The target is an AA1-like domain-containing protein from Hyphomicrobiales.

Target sequence: MKLIASLLASTPLAAMPSLSVHAECRFSPFSFFPDRNDSVRVEVATDTNSFCDNSFREGPGYKFTKISVVSAPPHGIIATLGPMHYAYHALPNFKGTDQYTLKACAVVQGRHGCSTLTYVVTVQ

Starting binder sequence: VNIFSKKDGGANLLDLSDFDPYLKKIVLEVLIEVLKEGPDTKEEIAEAIEEKFEEILKGLDEEEKKELREGIEENKDEMIELFLKIAKKKQ

This is the structural model for those sequences.
């Protein structure tokens, strides 16, 4: 009975473990305002098995135009995936603190500006 | 903005902005799997990339295969150069 239930719970759909990521990437809550050219600090917790991918949110009259990497992470990889998408991954076997800085540019109600986002990453 | 450093440890940047959104996820997955294997030479890196993409191609229809192969071809040299930088930092 218990063995059969386990097999049913692991049906062929569950036999795709490549979709099963047991590690997490977590960002502290943050807000930023490109039209004010502000700077913010973001705390990130991750491990060496996860991408920390994120997309900024757009709204009416609020459109991102570009992400630039101001400072690349010395212990990880930063990938820009478009004007509002990016991903971080720590290098294999690294544990400790890493950091990267992005510049996110947007047009907000017709006003252009860029925020500077500094990500402080704790890799477990 | 210059996204490439000349080989110091500071430029671990990958720009996938021009990739089809479907391909972005696949390229990232291949990158991580190859990094976990830890190939050290240009030839080993190219072989590892090819092997991983071939596995993914088997699960795709003919239109997806064609698009993925084109994306791989356009970006393979850049992927190899990035992996070489990372391999050198392990030393």
């Amino acid at each position: 009975m218990k063995l059969i239930a386990s097999l049913l719970a692991s049906t062929p759909l569950a036999a795709m473990p490549s979709l099963s990521v047991h590690a997490e990437c977590r960002f502290s809550p943050f807000s930023f305002f490109p039209d004010r050219n502000d700077s913010v600090r973001v705390e990130v917790a991750t491990d060496t098995n996860s991408f920390c991918d994120n997309s900024f949110r757009e709204g009416p009259g609020y459109k991102f135009t570009k992400i630039s990497v101001v400072s690349a992470p010395p212990h990880g990889i930063i990938a820009t995936l478009g004007p509002m998408h990016y991903a971080y991954h720590a290098l294999p076997n690294f544990k400790g603190t890493d950091q990267y800085t992005l510049k996110a540019c947007a047009v907000v109600q017709g006003r252009h500006g860029c925020s500077t986002l500094t990500y402080v990453v704790t890799v477990q | 903005v210059n996204i490439f450093s000349k080989k110091d440890g500071g430029a671990n940047l990958l720009d996938l902005s021009d990739f089809d959104p479907y391909l972005k996820k696949i390229v990232l997955e291949v990158l991580i799997e190859v990094l976990k294997e830890g190939p050290d030479t240009k030839e080993e890196i190219a072989e590892a990339i090819e092997e991983k993409f071939e596995e993914i191609l088997k699960g795709l229809d003919e239109e997806e295969k064609k698009e993925l192969r084109e994306g791989i071809e356009e970006n393979k040299d850049e992927m190899i150069e990035l992996f070489l930088k990372i391999a050198k930092k392990k030393q």

Every structure and outcome here comes from computation, with no laboratory measurement behind it.

The first swap is S17E. The binder's Ser17, in a loop, pairs its backbone with target Thr80 and hydrogen-bonds to the backbone of target Gly82. Would S17E be expected to raise or lower binding relative to the starting design?

Prediction: Neither, most likely, so the starting design remains the incumbent, the best so far. Glu17 keeps the backbone pairing and rests against Gly82 without the hydrogen bond, while binder Lys36 gains contact with target Pro92. Backbone pairing needs no particular side chain, which may explain the tolerance.

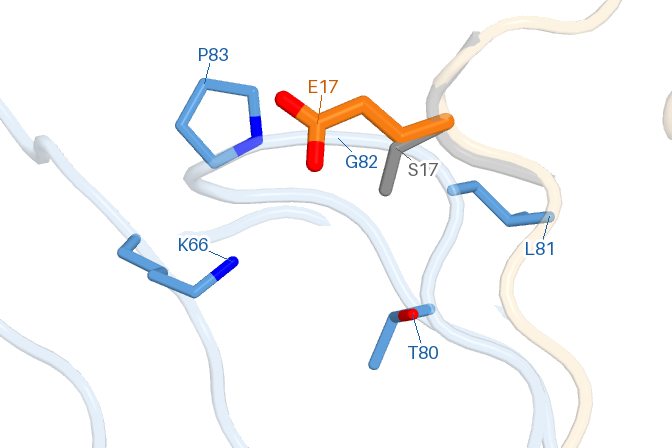
S17E near target Thr80, Leu81 and Gly82, with the old side chain gray, the new one orange and target residues blue. Here and below, any dashes link polar atoms that lie close in one sampled model; the text follows the consensus of the predictions, so the two can differ.

The binder's Ile32, in helix 1, lies against target Phe51 and His89. Does the I32T design bind more tightly or more loosely than the incumbent?

Prediction: More tightly, and it becomes the incumbent. Thr32 only grazes target Asn49, Phe51 and His89, but binder Leu31 now reaches Phe51, Leu35 reaches His89, and Leu82 reaches target Ile77. The smaller side chain may let its neighbours settle closer.

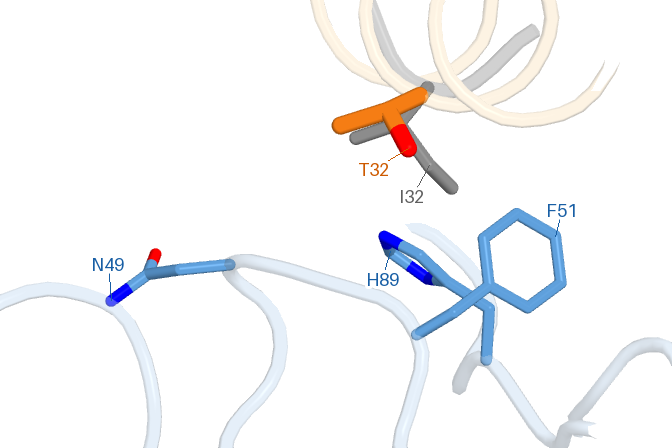
I32T with target Asn49, Phe51 and His89.

The binder's Leu14, in strand 1, pairs its backbone with target Ile78 and Thr80 and leans on target Ala79. Does L14H lose or gain affinity?

Prediction: It loses a great deal and is dropped. The design has no reliable docked position, so its contacts cannot be read. A polar ring is probably a poor substitute for leucine where the two strands meet.

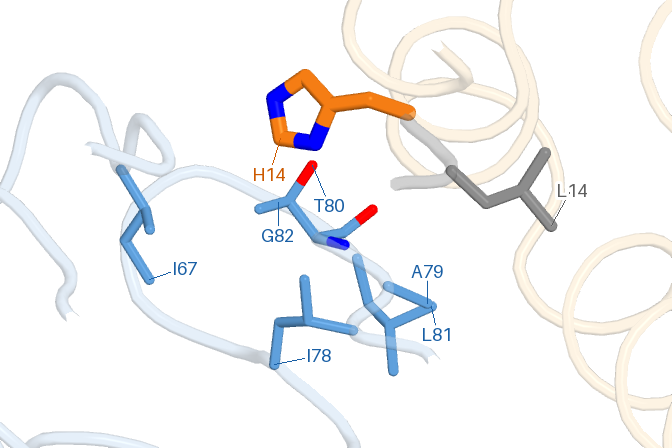
L14H laid onto the earlier design's pose, with target Ile78, Ala79 and Thr80.

The binder's Gly10 sits in a loop without lasting target contact. If we swap in G10K, does the binder hold on any differently?

Prediction: Not really, and the incumbent stays. Lys10 finds no stable partner either, so its charge probably remains in solvent. Contact with target Ile77 appears at binder Asn12 and disappears at binder Ile86.

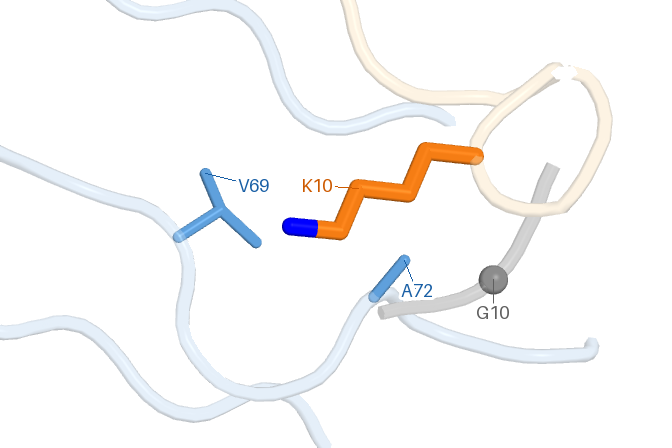
G10K with target Val69 and Ala72.

L14G removes the binder side chain that meets target Ala79, between the backbone bonds to target Ile78 and Thr80. Would it be expected to raise or lower binding?

Prediction: Lower it sharply, so Leu14 stays. The binder's placement becomes uncertain. Glycine can still make backbone hydrogen bonds, but it buries little surface and its flexibility probably unsettles the strand.

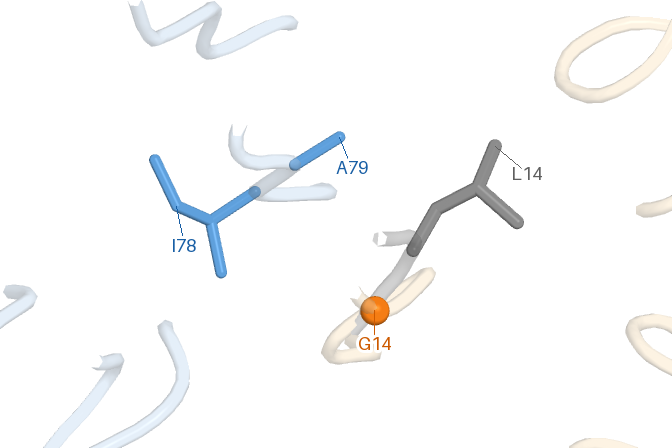
L14G with target Ile78 and Ala79.

The binder's Lys36, in helix 1, just brushes target Asn49. Does the K36P design bind more tightly or more loosely?

Prediction: Far more loosely, and it is set aside. No dependable binding arrangement emerges. Lysine touched so little that the likelier cause is proline itself, which lacks the amide hydrogen a helix needs and could distort the turn carrying binder Leu35.

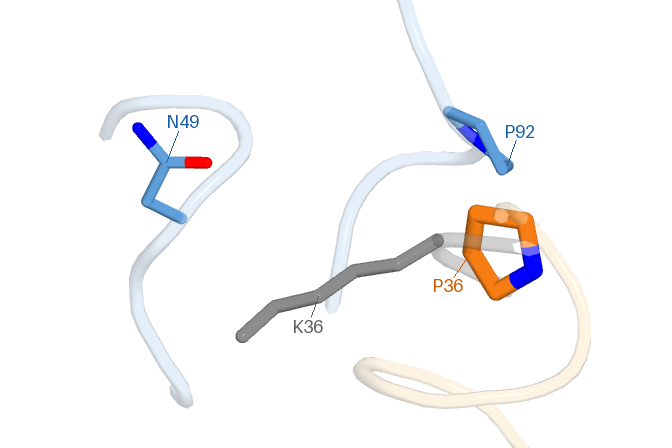
K36P with target Asn49 and Pro92.

L14S puts a small hydroxyl side chain where the binder's leucine covers target Ala79 and pairs with target Ile78 and Thr80. Does it lose or gain affinity?

Prediction: It loses heavily, leaving the incumbent in place. Where this design would dock is unclear. Serine is less flexible than glycine yet also fares badly, which points to the missing hydrophobic side chain.

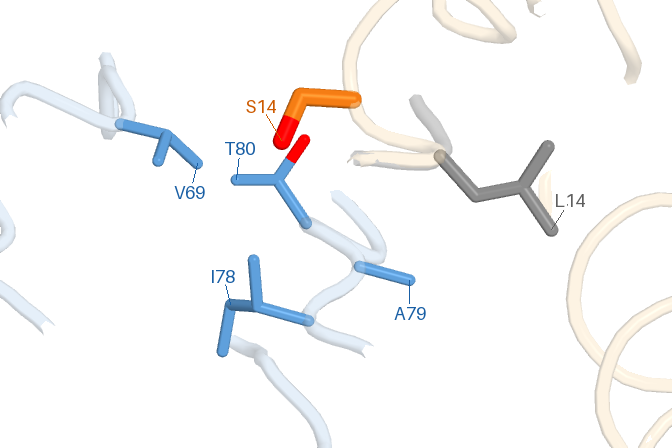
L14S with target Ile78, Ala79 and Thr80.

The binder's Leu28, in helix 1, nestles against target Phe51 and Leu81. With L28F, does the binder hold on any differently?

Prediction: Yes, it loses much of its hold, and Leu28 is retained. The complex cannot be modelled with confidence. Phenylalanine is hydrophobic too, so the likely trouble is fitting a broad, rigid ring into leucine's space.

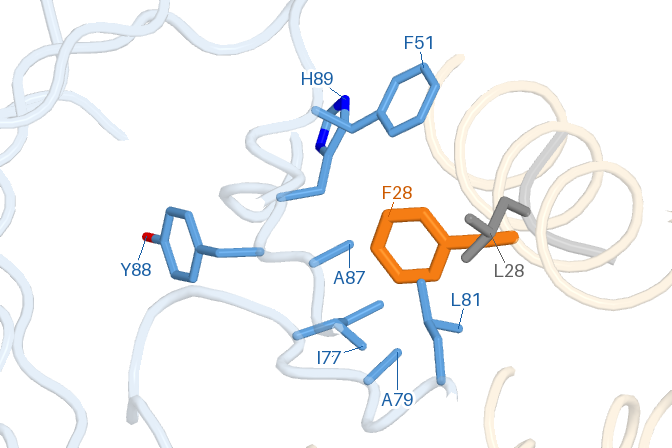
L28F with target Phe51, Ala79, Leu81 and His89.

The binder's Thr32 lightly touches target Asn49, Phe51 and His89. Would T32Y be expected to raise or lower binding?

Prediction: Lower it, most likely, so threonine stays. The design has no trustworthy position on the target. With threonine ahead of both isoleucine and tyrosine, this spot appears to have little room for bulk.

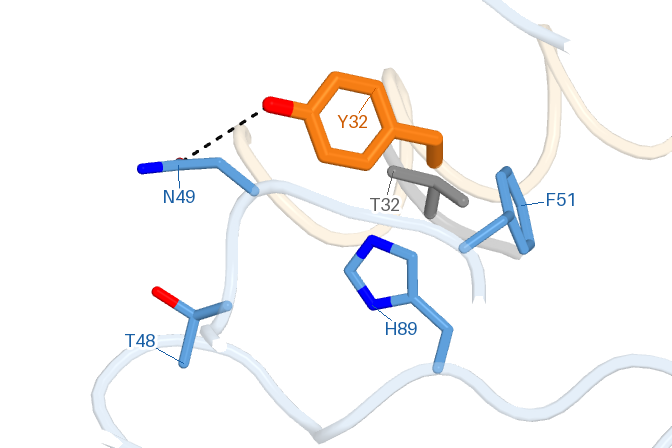
T32Y with target Asn49, Phe51 and His89.

The binder's Leu13, in strand 1, contacts target Val69. Does the L13I design bind more tightly or more loosely?

Prediction: More tightly, making it the new incumbent. Ile13 keeps Val69 and adds target Ala72. Isoleucine branches at its beta carbon, a shape that suits strands and may fit these small hydrophobic partners more closely.

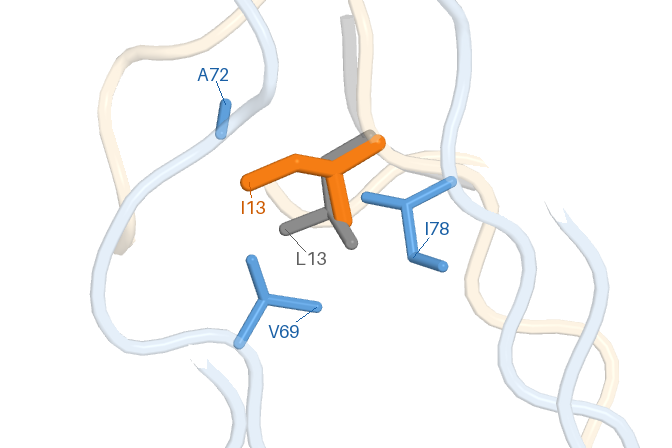
L13I with target Val69, Ala72 and Ile78.

The binder's Leu35, in helix 1, sits against target Ile77, His89 and Pro92. Does L35A lose or gain affinity?

Prediction: It loses a lot and is not kept. Ala35 makes only slight contact with Pro92, and binder Leu31 loses target Phe51, although binder Leu14 gains a backbone hydrogen bond to target Thr80. A methyl group seems too short to span the patch that leucine covers.

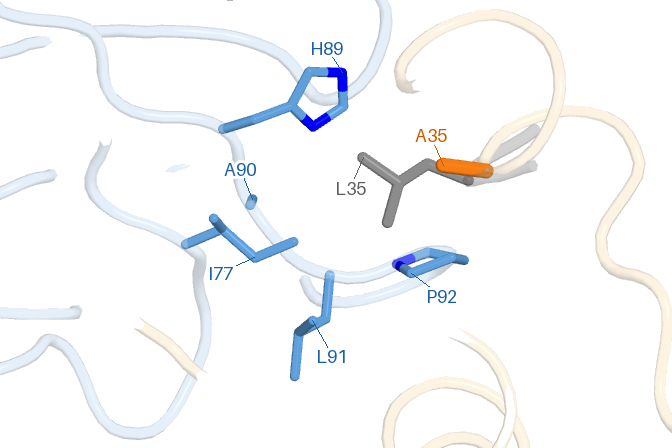
L35A with target Ile77, His89 and Pro92.

L14R+L35K puts positive charges at two binder positions. Leu14 meets target Ile78, Ala79 and Thr80, while Leu35 meets target Ile77, His89 and Pro92. Does this design hold on any differently?

Prediction: Yes, its hold is far weaker, and neither swap is kept. It lacks a convincing docked arrangement. Burying charge against largely nonpolar surfaces is probably costly, but the loss cannot be divided between the two swaps.

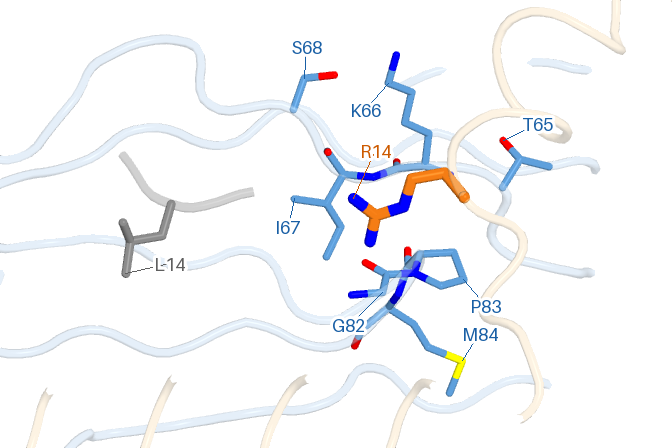
L14R laid onto the earlier design's pose, with target Lys66, Ile67, Ser68 and Gly82.

A11V+S17T changes two binder loop residues. Ala11 has no consistent target contact, while Ser17 now hydrogen-bonds to target Thr80 and Gly82 and also lies against Gly82. Would the pair be expected to raise or lower binding?

Prediction: Raise it, most likely, and both swaps enter the incumbent. Val11 skims target Ile77. Thr17 keeps the Thr80 bonds and the Gly82 contact but loses the hydrogen bond to Gly82, and binder Lys89 gains target Leu91. Beta-branched residues may steady the ends of the strand, though neither swap can be credited alone.

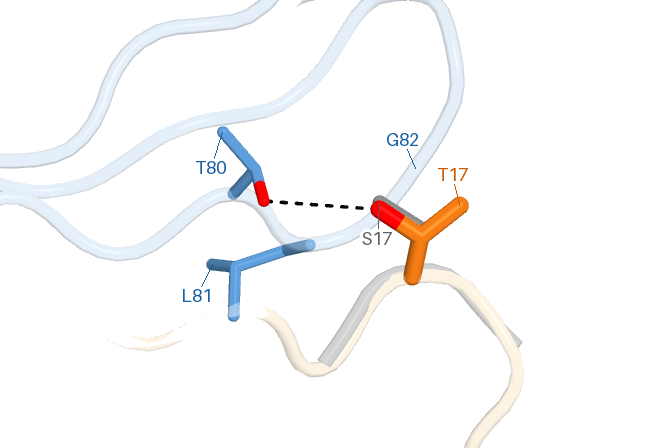
S17T with target Thr80, Leu81 and Gly82.

The binder's Lys89, in helix 3, rests on target Leu91. Does the K89M design bind more tightly or more loosely?

Prediction: More tightly, and it takes over as incumbent. Met89 touches both Leu91 and target Pro92, while binder Ile86 shifts from target Ile77 to Pro92. Methionine offers similar reach without the charge, which plausibly suits this nonpolar loop surface.

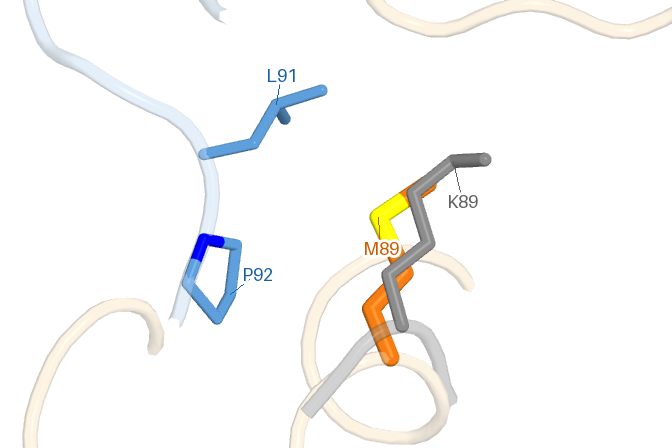
K89M with target Leu91 and Pro92.

The binder's Asn12, in the loop before strand 1, hydrogen-bonds to the backbone of target Pro73 and Gly76 and pairs its own backbone with target Ile78. Does N12T lose or gain affinity?

Prediction: It loses affinity, so Asn12 stays. Thr12 retains only the Ile78 pairing. Binder Leu35 loses target Phe51, and binder Ile86 and Met89 lose target Pro92, with Ile86 returning to target Ile77. Threonine's shorter side chain probably cannot replace an amide that reaches into the target loop.

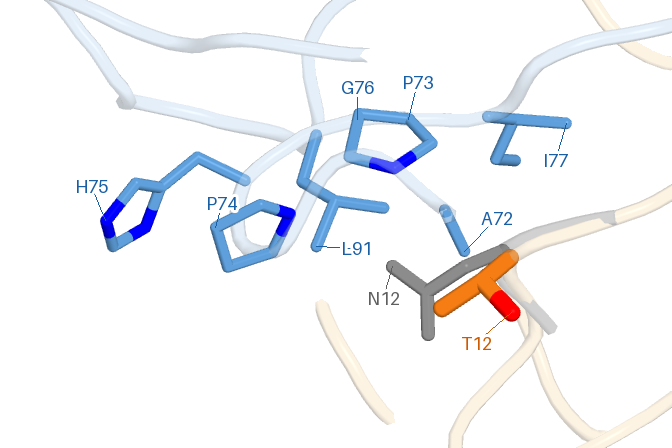
N12T with target Pro73, Gly76 and Ile77.

L28I reshapes the binder side chain lying against target Phe51 and Leu81. Does the binder hold on any differently?

Prediction: Not really, and the incumbent keeps leucine. Ile28 touches the same partners. Taken with the phenylalanine result, this suggests the site accepts different branching as long as the side chain stays aliphatic and similar in size.

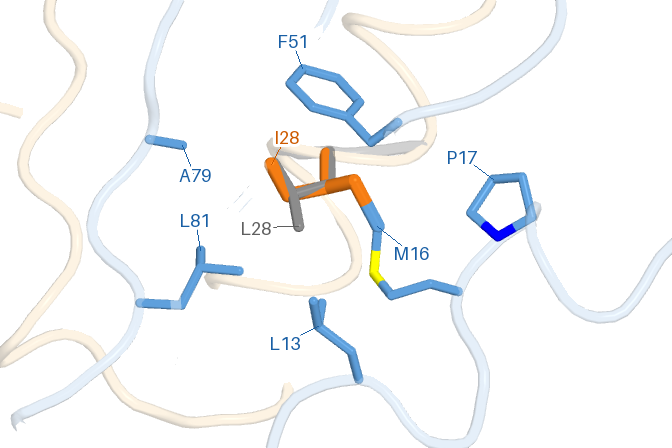
L28I, with the old binder laid onto the new pose, near target Phe51, Ala79 and Leu81.

L14A trims the binder's leucine to a methyl group where it meets target Ala79 and pairs with target Ile78 and Thr80. Would it be expected to raise or lower binding?

Prediction: Lower it greatly, and the swap is discarded. Ala14 keeps no stable target contact, not even the backbone pairing. Being nonpolar is apparently not enough, and leucine's bulk may be what holds the strand in place.

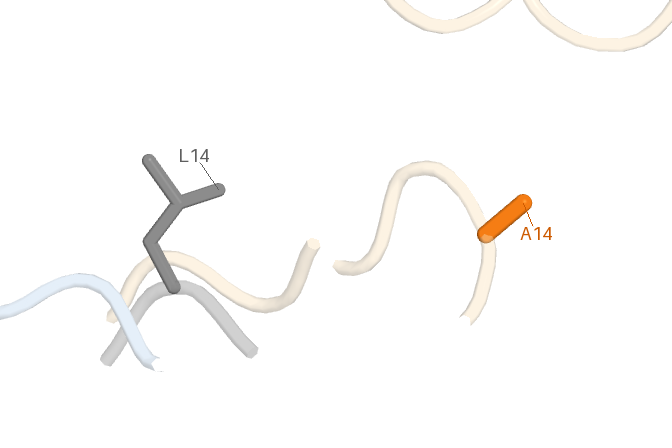
L14A, with the old binder laid onto the new pose and no target residue close enough to be drawn.

I3F+N12T changes the binder's Ile3, a loop residue without regular target contact, and Asn12, which bonds to the backbone of target Pro73, Gly76 and Ile78. Does this design bind more tightly or more loosely?

Prediction: More loosely, so the incumbent stands. Phe3 finds no steady partner, and Thr12 again keeps only the Ile78 pairing. Binder Leu14 gains target Ile77 and a backbone bond to target Thr80, but binder Thr17 loses a bond to Thr80 and Leu35 loses target Phe51. N12T alone also scored as a predicted loss, so it is the likely cause, and I3F does not rescue it.

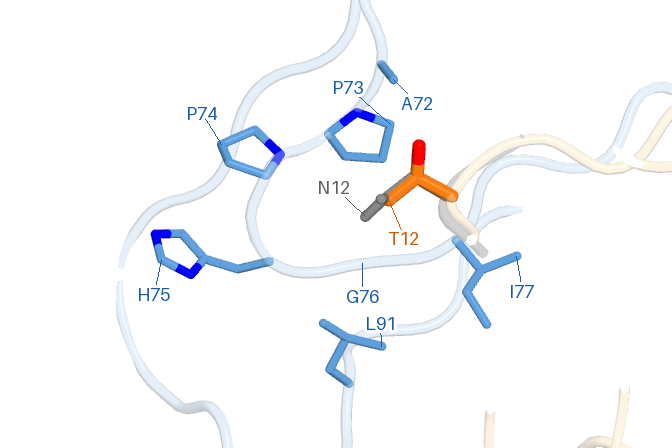
N12T with target Pro73, His75 and Gly76.

The best design overall carries A11V+L13I+S17T+I32T+K89M. It is predicted to bind far better than the starting design, with a confidently modelled interface.

Final binder sequence: VNIFSKKDGGVNILDLTDFDPYLKKIVLEVLTEVLKEGPDTKEEIAEAIEEKFEEILKGLDEEEKKELREGIEENKDEMIELFLKIAKMKQ

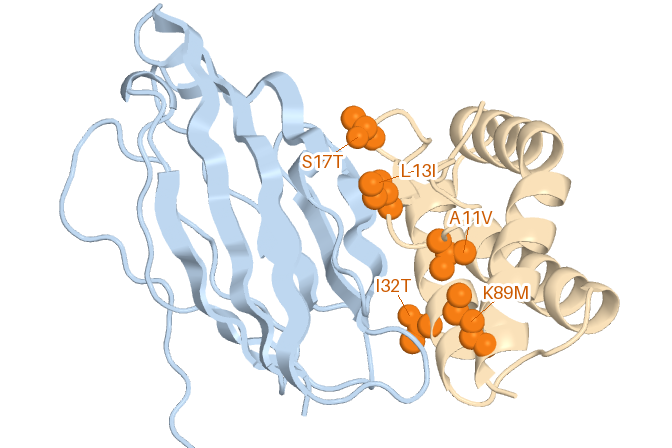
The whole final complex, with the target pale blue, the binder pale orange and side chains that differ from the start as orange spheres.

The predictions favor a binder that lays a strand along target Ile78 to Thr80 and backs it with well-fitted hydrophobic side chains. On that stretch of the binder, they favor asparagine at 12 to bond with the target's Pro73 and Gly76 backbone, isoleucine at 13 against target Val69 and Ala72, and above all leucine at 14 over target Ala79. Binder Asp15, Leu16 and Thr17 add hydrogen bonds to target Thr80. Position 17 tolerates some variety, and its threonine was favored only in company with Val11.

On the binder's helices, the predictions favor leucine or isoleucine at 28 against target Phe51 and Leu81, a small residue such as threonine at 32, leucine at 35 across target Phe51, Ile77, His89 and Pro92, and methionine at 89 against target Leu91 and Pro92. They show no benefit from the swaps at binder positions 3 and 10, which make no steady contact. They argue against small or polar residues at 14, alanine at 35, positive charges at 14 and 35 together, aromatic rings at 28 or 32, proline at 36, and giving up the amide at 12.